Q: The target is a DUF7344 domain-containing protein from Halobacteriales: MAEGGRGNESPREESLSTDEILEILSNYQRRGVIKHLRDAPGQVHSIDEIINYIKELEQKRYGESPGEDHLLSVLVHVHGPKLEDGGLVDYDIPNREIHYYPNAKVERLLTKIEATVEEFEEE

The starting minibinder is: MSRYLLNALVIAVIVLEESGSEEISEEFIKRLEEVRRRVEGRKELADFIDELLEIAREVVRRGERTFEDFLREARRRLRR

The two are predicted to dock like this:
Amino acid sequence: MAEGGRGNESPREESLSTDEILEILSNYQRRGVIKHLRDAPGQVHSIDEIINYIKELEQKRYGESPGEDHLLSVLVHVHGPKLEDGGLVDYDIPNREIHYYPNAKVERLLTKIEATVEEFEEE
Amino acid sequence: MSRYLLNALVIAVIVLEESGSEEISEEFIKRLEEVRRRVEGRKELADFIDELLEIAREVVRRGERTFEDFLREARRRLRR
């Protein structure tokens, strides 16, 4: 029965407007979160792993990183709502987990953005 | 490279892909103008889009139309 086909995919796939996509992809930390979720195995991910990944992004970009409490706050209060509004994640705060629902358009755009930025920076 | 211009470029990629065209055209400019109006209260985003509009208009004015033409004009505006 198709009812057992729980959506591992975003419920808003192909329905996201340009404005919604801009909200999701316009921030480099949010792009980093999605990149980590895309590249890591499985649908369920540790918030602690994502915080560590963001710390690495901050270190690479700025030579330093905000503390973990600050990054958790930003992840929960800034990035989470935007990613949840786009249907890409559900936060399970009590268990410190994020459930990822891939969106084919968002992942395709992220790949294109990464390639374009790399090409632009090399010349 | 300017962090400002890089952020603007991300927006350009998104708008171009959403339009379904690979060309820098009057339609692309119209789409940027629509986005510009939606972000009017978001000054940083609005400034990014204003930069993109200048680049796209120059590309179209020259009779050019490719994303590579767009990137070349963007690089010419980069300051070091």

A: Every structure and effect here is predicted, and none rests on measured binding.

Q: The first step puts glutamate in place of the binder's Leu6 and methionine in place of Arg38. What happens to predicted binding?

A: It rises sharply, and this becomes the reference. Leu6 only grazes the target, whereas Glu6 forms salt bridges with target Arg31 and Arg61. Met38 still rests on target Asp19 but gives up arginine's salt bridge. An acid beside two arginines plausibly explains the gain, though the swaps come together.

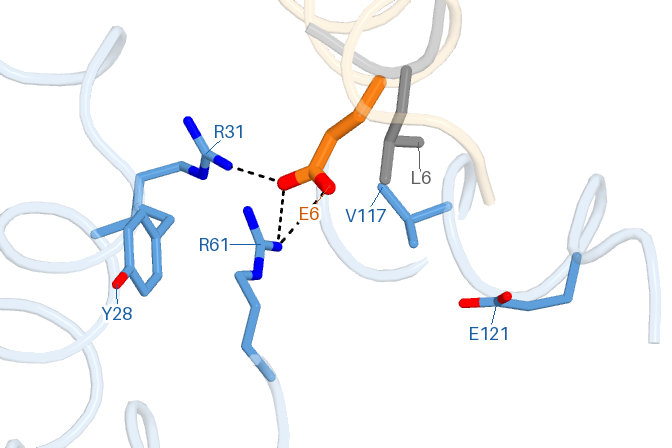
Glutamate replacing Leu6 near target Arg31 and Arg61, with the old side chain gray, the new one orange and target residues blue. Here and below, any dashes link polar atoms that lie close in one sampled model; only those that persist from model to model count as bonds in the text.

Q: Would tryptophan in place of Glu17 improve on the reference?

A: No, a large setback is predicted. Glu17 pairs with target Arg108 and lies against Leu109, while the variant finds no reliable binding position. Lost charge and added bulk may both matter.

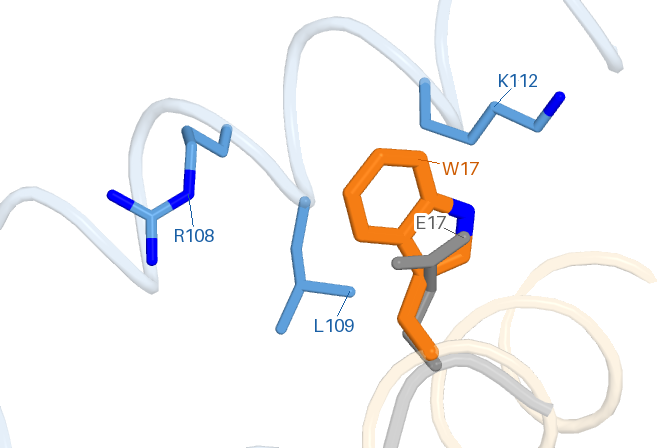
Tryptophan replacing Glu17, with target Arg108, Leu109 and Lys112.

Q: How do you rate threonine in place of Glu18?

A: Harmful, by prediction. Threonine keeps the hydrogen bond to the target's Thr18 but loses the packing there and the salt bridge to target Lys105. It is probably too short.

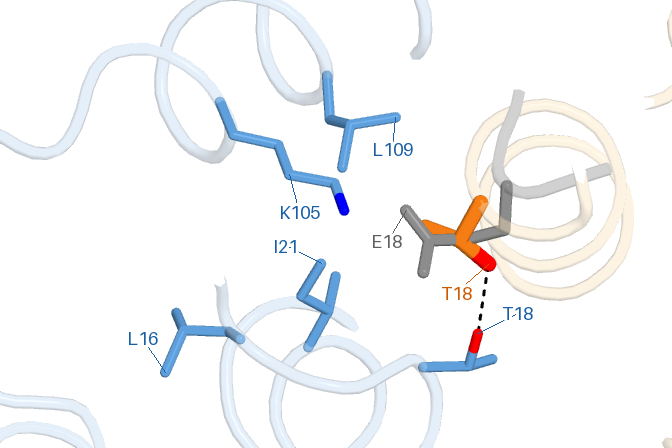
Threonine replacing Glu18, with target Thr18, Ile21 and Lys105.

Q: What is the expected effect of tyrosine in place of Leu9 and lysine in place of Arg79?

A: Binding is expected to diminish greatly. Leu9 sits against target Thr116 and Val117, Arg79 has no lasting contact, and the variant cannot be placed with confidence. Crowding by the tyrosine ring is the likelier cause, though it isn't isolated.

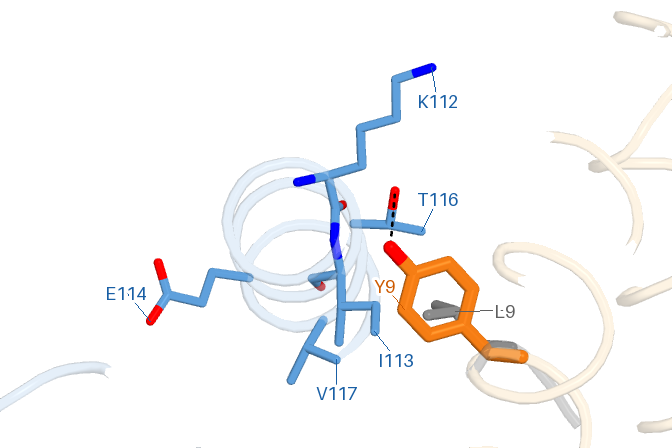
Tyrosine replacing Leu9, with target Ile113, Thr116 and Val117.

Q: Is arginine in place of Glu18 an upgrade or a downgrade?

A: A severe predicted downgrade, with no dependable docking. Glutamate's partner is target Lys105, so arginine would presumably turn an attraction into repulsion.

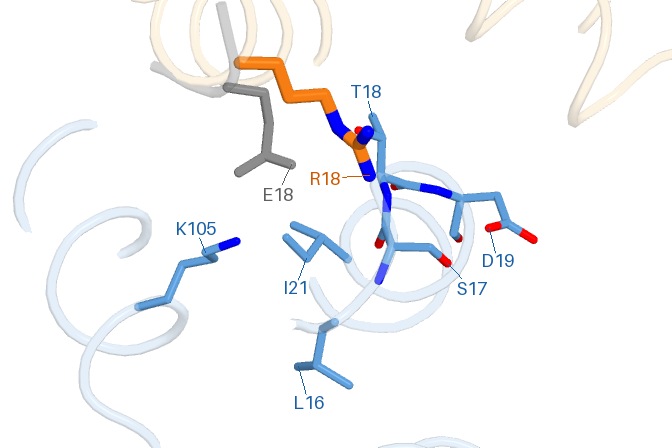
Arginine replacing Glu18, overlaid on the reference's pose near target Thr18 and Lys105.

Q: Does phenylalanine in place of Met1 give the target a stronger partner?

A: No, a much weaker one in the model. Met1 lies on target Phe120 and makes a backbone hydrogen bond to Glu121. Phenylalanine touches both, plus Val117, but lacks that bond, and binder Leu9 leaves target Thr116 and Val117. The rigid ring may disturb how the first helix sits.

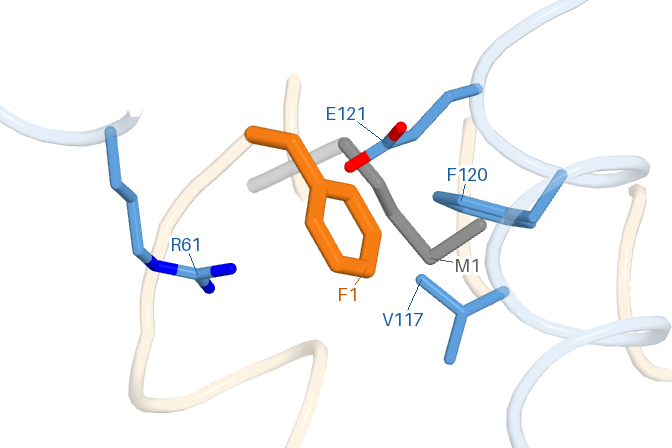
Phenylalanine replacing Met1, with target Val117, Phe120 and Glu121.

Q: With tyrosine in place of Glu18 and leucine in place of Phe67, what happens to binding?

A: It is predicted to fall steeply, and no convincing complex emerges. Tyrosine removes the charge facing target Lys105, while leucine removes a ring from the fourth helix that covers target Thr116 and Phe120. Either could be responsible.

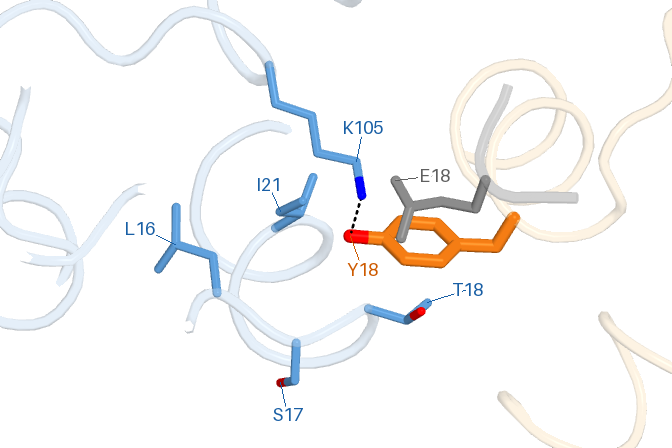
Tyrosine replacing Glu18, with target Thr18, Ile21 and Lys105.

Q: Would isoleucine in place of Leu9 improve on the reference?

A: Yes, an improvement is predicted, and it becomes the reference. Both side chains contact target Thr116 and Val117, and binder Glu18 even loses its hydrogen bond to target Thr18. The contacts don't explain the gain, though isoleucine's branching may fit more snugly.

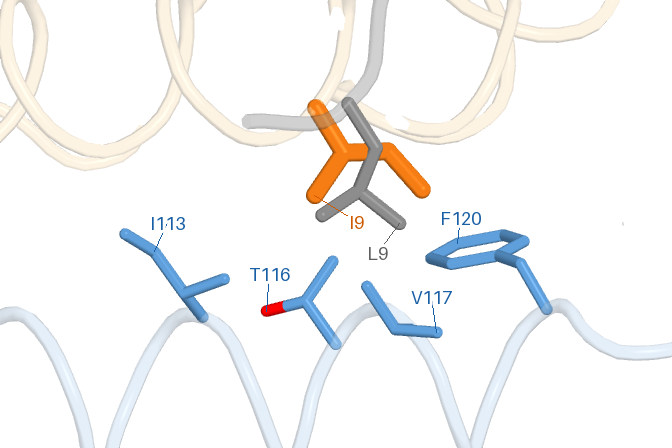
Isoleucine replacing Leu9, with target Thr116 and Val117.

Q: How do you rate alanine in place of Val10 with methionine in place of Glu18?

A: Beneficial, by prediction, so both carry forward. Ala10 keeps valine's contact with target Ile113 and adds Arg31. Met18 trades the salt bridge with target Lys105 for packing on Thr18. Elsewhere, binder Arg3 engages target Tyr28, Glu58 and Tyr62, while Glu6 loses its bridge to Arg31. A smaller residue at 10 may let the helix settle closer, but neither swap can take sole credit.

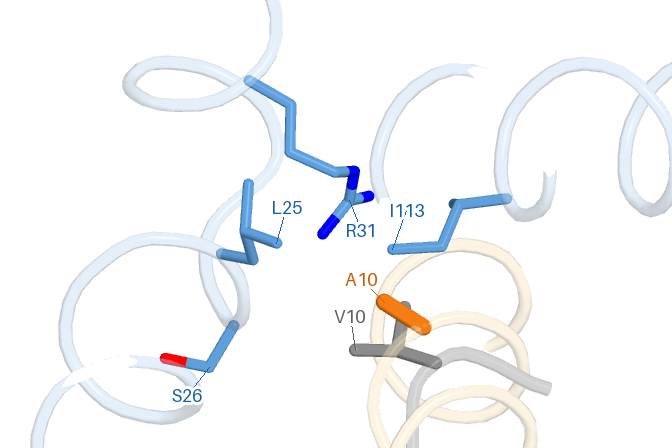
Alanine replacing Val10, with target Arg31 and Ile113.

Q: What is the expected effect of tryptophan in place of Arg3 and alanine in place of Asn7?

A: Binding is expected to diminish. Arg3 hydrogen-bonds to target Tyr28 and pairs with Glu58 and Glu64, whereas tryptophan merely leans on Tyr28. Asn7 hydrogen-bonds to target Arg31 and the backbone of Tyr28, while alanine just brushes Ser26. This patch seems to reward polar partners.

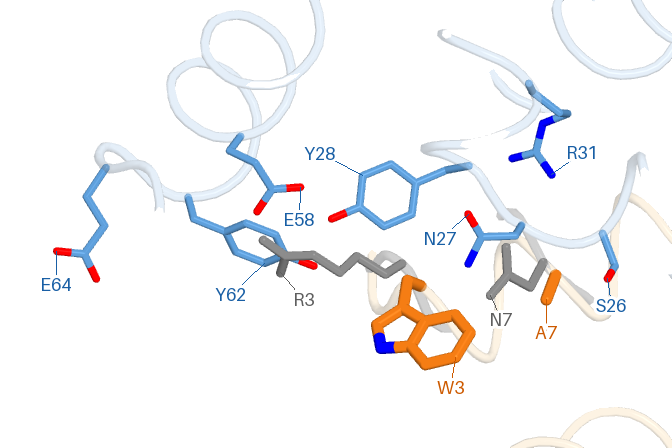
Tryptophan replacing Arg3 and alanine replacing Asn7, with target Tyr28, Arg31, Glu58 and Glu64.

Q: Is glutamate in place of Ala10, with methionine in place of Ile14, an upgrade or a downgrade?

A: A large predicted downgrade, leaving the binding position uncertain. Ala10 sits against target Arg31 and Ile113, and Ile14 nestles among Ile21, Leu22, Leu25 and Ile113. Glutamate may force bulk and charge into a tight spot, or methionine may fill the hydrophobic patch poorly.

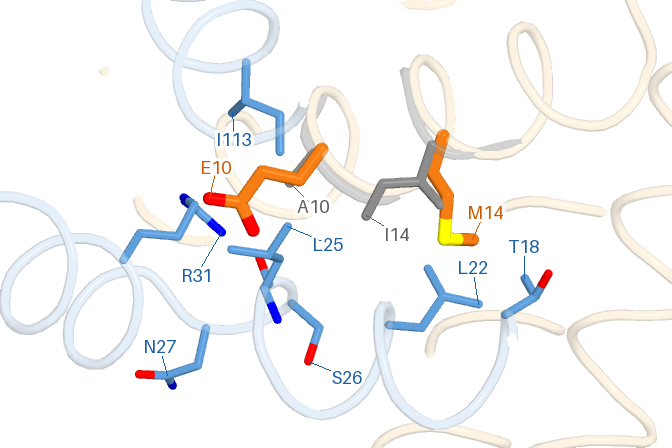
Glutamate replacing Ala10 and methionine replacing Ile14, overlaid on the reference's pose near target Leu22, Leu25, Arg31 and Ile113.

Q: Does valine in place of Glu6 give the target a stronger partner?

A: No, a weaker one in the model. Valine keeps the contact with target Val117 but loses the salt bridge to Arg61 and the hydrogen bonds to Tyr62 and Arg31. This lone swap supports the value of an acid here.

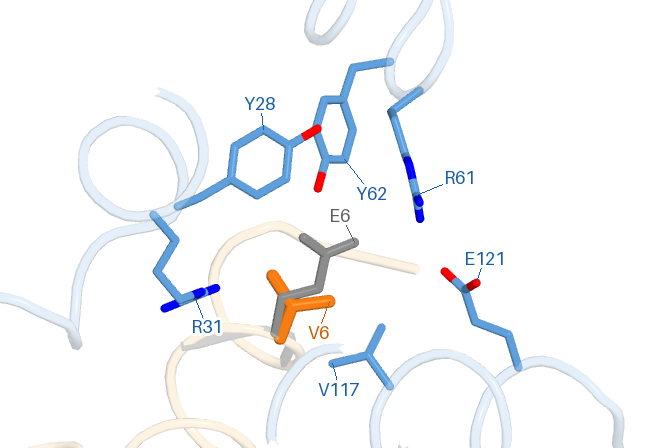
Valine replacing Glu6, with target Arg31, Arg61, Tyr62 and Val117.

Q: With serine in place of Val13 and asparagine in place of Val39, what happens to binding?

A: It is predicted to decrease. Val13 contacts target Lys112, Ile113 and Thr116, whereas serine hardly reaches Ile113. Asn39 likewise loosens valine's contact with target Asp19. Lost packing at either site could explain it.

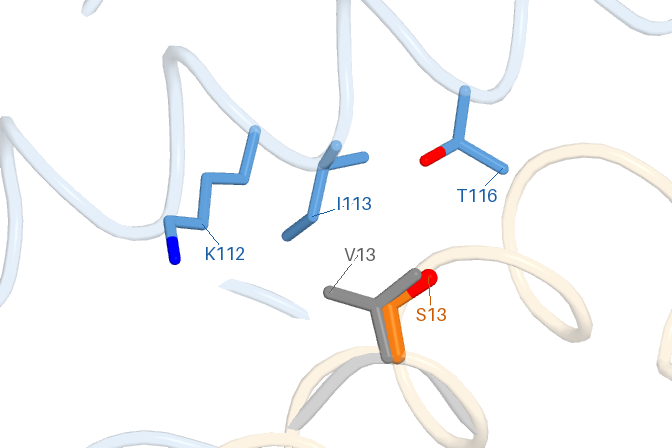
Serine replacing Val13, with target Lys112, Ile113 and Thr116.

Q: Would lysine in place of Met38 improve on the reference?

A: Yes, an improvement is predicted, making this the reference. Methionine touches target Thr18 and Asp19, and lysine only Asp19, but binder Val35 now reaches both, and Met18 meets target Lys105. A positive charge may suit this acidic neighborhood, although no salt bridge from lysine appears.

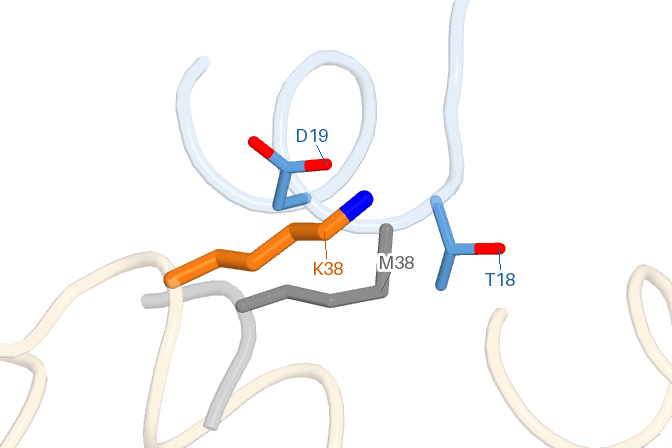
Lysine replacing Met38, with target Thr18 and Asp19.

Q: How do you rate serine in place of Arg3 with methionine in place of Glu6?

A: Very harmful, by prediction. Ser3 hydrogen-bonds to target Tyr62 but loses arginine's salt bridges to Glu58 and Glu64. Met6 lies against target Tyr28, Arg61 and Val117, without glutamate's bonds to Arg61 and Tyr62. The new contacts apparently cannot replace the charge pairs.

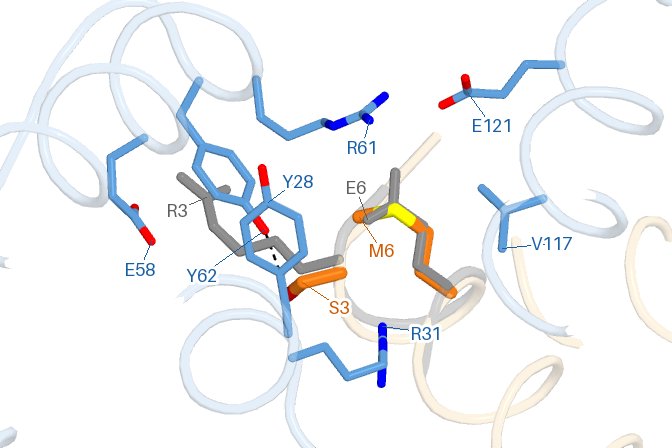
Serine replacing Arg3 and methionine replacing Glu6, with target Tyr28, Glu58, Arg61 and Tyr62.

Q: What is the expected effect of leucine in place of Ile9 and valine in place of Ala10?

A: Binding is expected to diminish greatly. With these starting residues restored, position 9 shifts from target Thr116 and Val117 to Phe120, position 10 keeps Ile113 but loses Arg31, and binder Arg3 leaves target Tyr28. The helix seems to seat differently, consistent with the earlier gains at these positions.

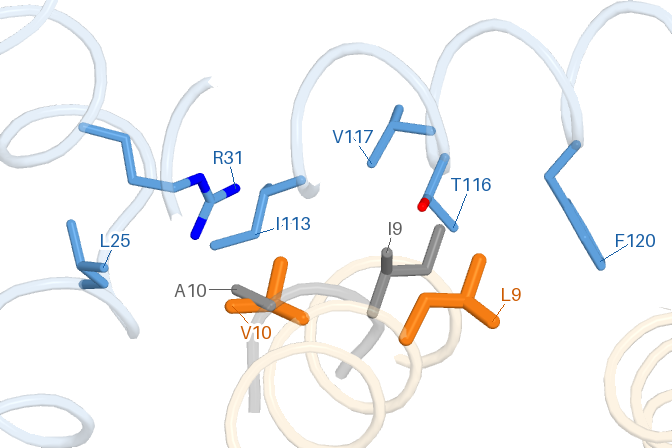
Leucine replacing Ile9 and valine replacing Ala10, with target Arg31, Ile113, Thr116, Val117 and Phe120.

Q: Which design is best overall?

A: The one carrying the swaps to Glu6, Ile9, Ala10, Met18 and Lys38. It is predicted to bind far better than the start, with a confidently modelled interface.

Its sequence is: MSRYLENAIAIAVIVLEMSGSEEISEEFIKRLEEVRRKVEGRKELADFIDELLEIAREVVRRGERTFEDFLREARRRLRR

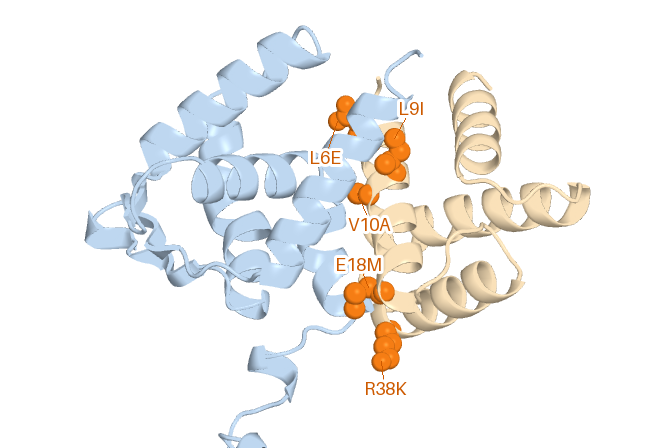
The final complex, with the target pale blue, the binder pale orange and side chains that differ from the start as orange spheres.

Q: What does this target want from a binder?

A: The predictions favor a first helix with a compact hydrophobic face: Ile9 on target Thr116 and Val117, a small Ala10 and Val13 on Ile113, and Ile14 among Ile21, Leu22 and Leu25. Binder Met1 and Phe67 cover target Phe120.

Around that core, they favor matched polar groups: Arg3 for target Glu58 and Glu64, Glu6 for Arg61 and Tyr62, Asn7 for Tyr28 and Arg31, Glu17 near Arg108 and Lys112, and Lys38 beside Asp19. Position 18 seems to suit a long, flexible side chain without positive charge, such as methionine or glutamate.

They disfavor aromatic rings at 1 and 17, threonine or arginine at 18, and losing the acid at 6. On the weaker evidence of paired swaps, they also disfavor tyrosine at 9 or 18, larger residues at 10, serine at 13, and stripping the polar network from 3 and 7.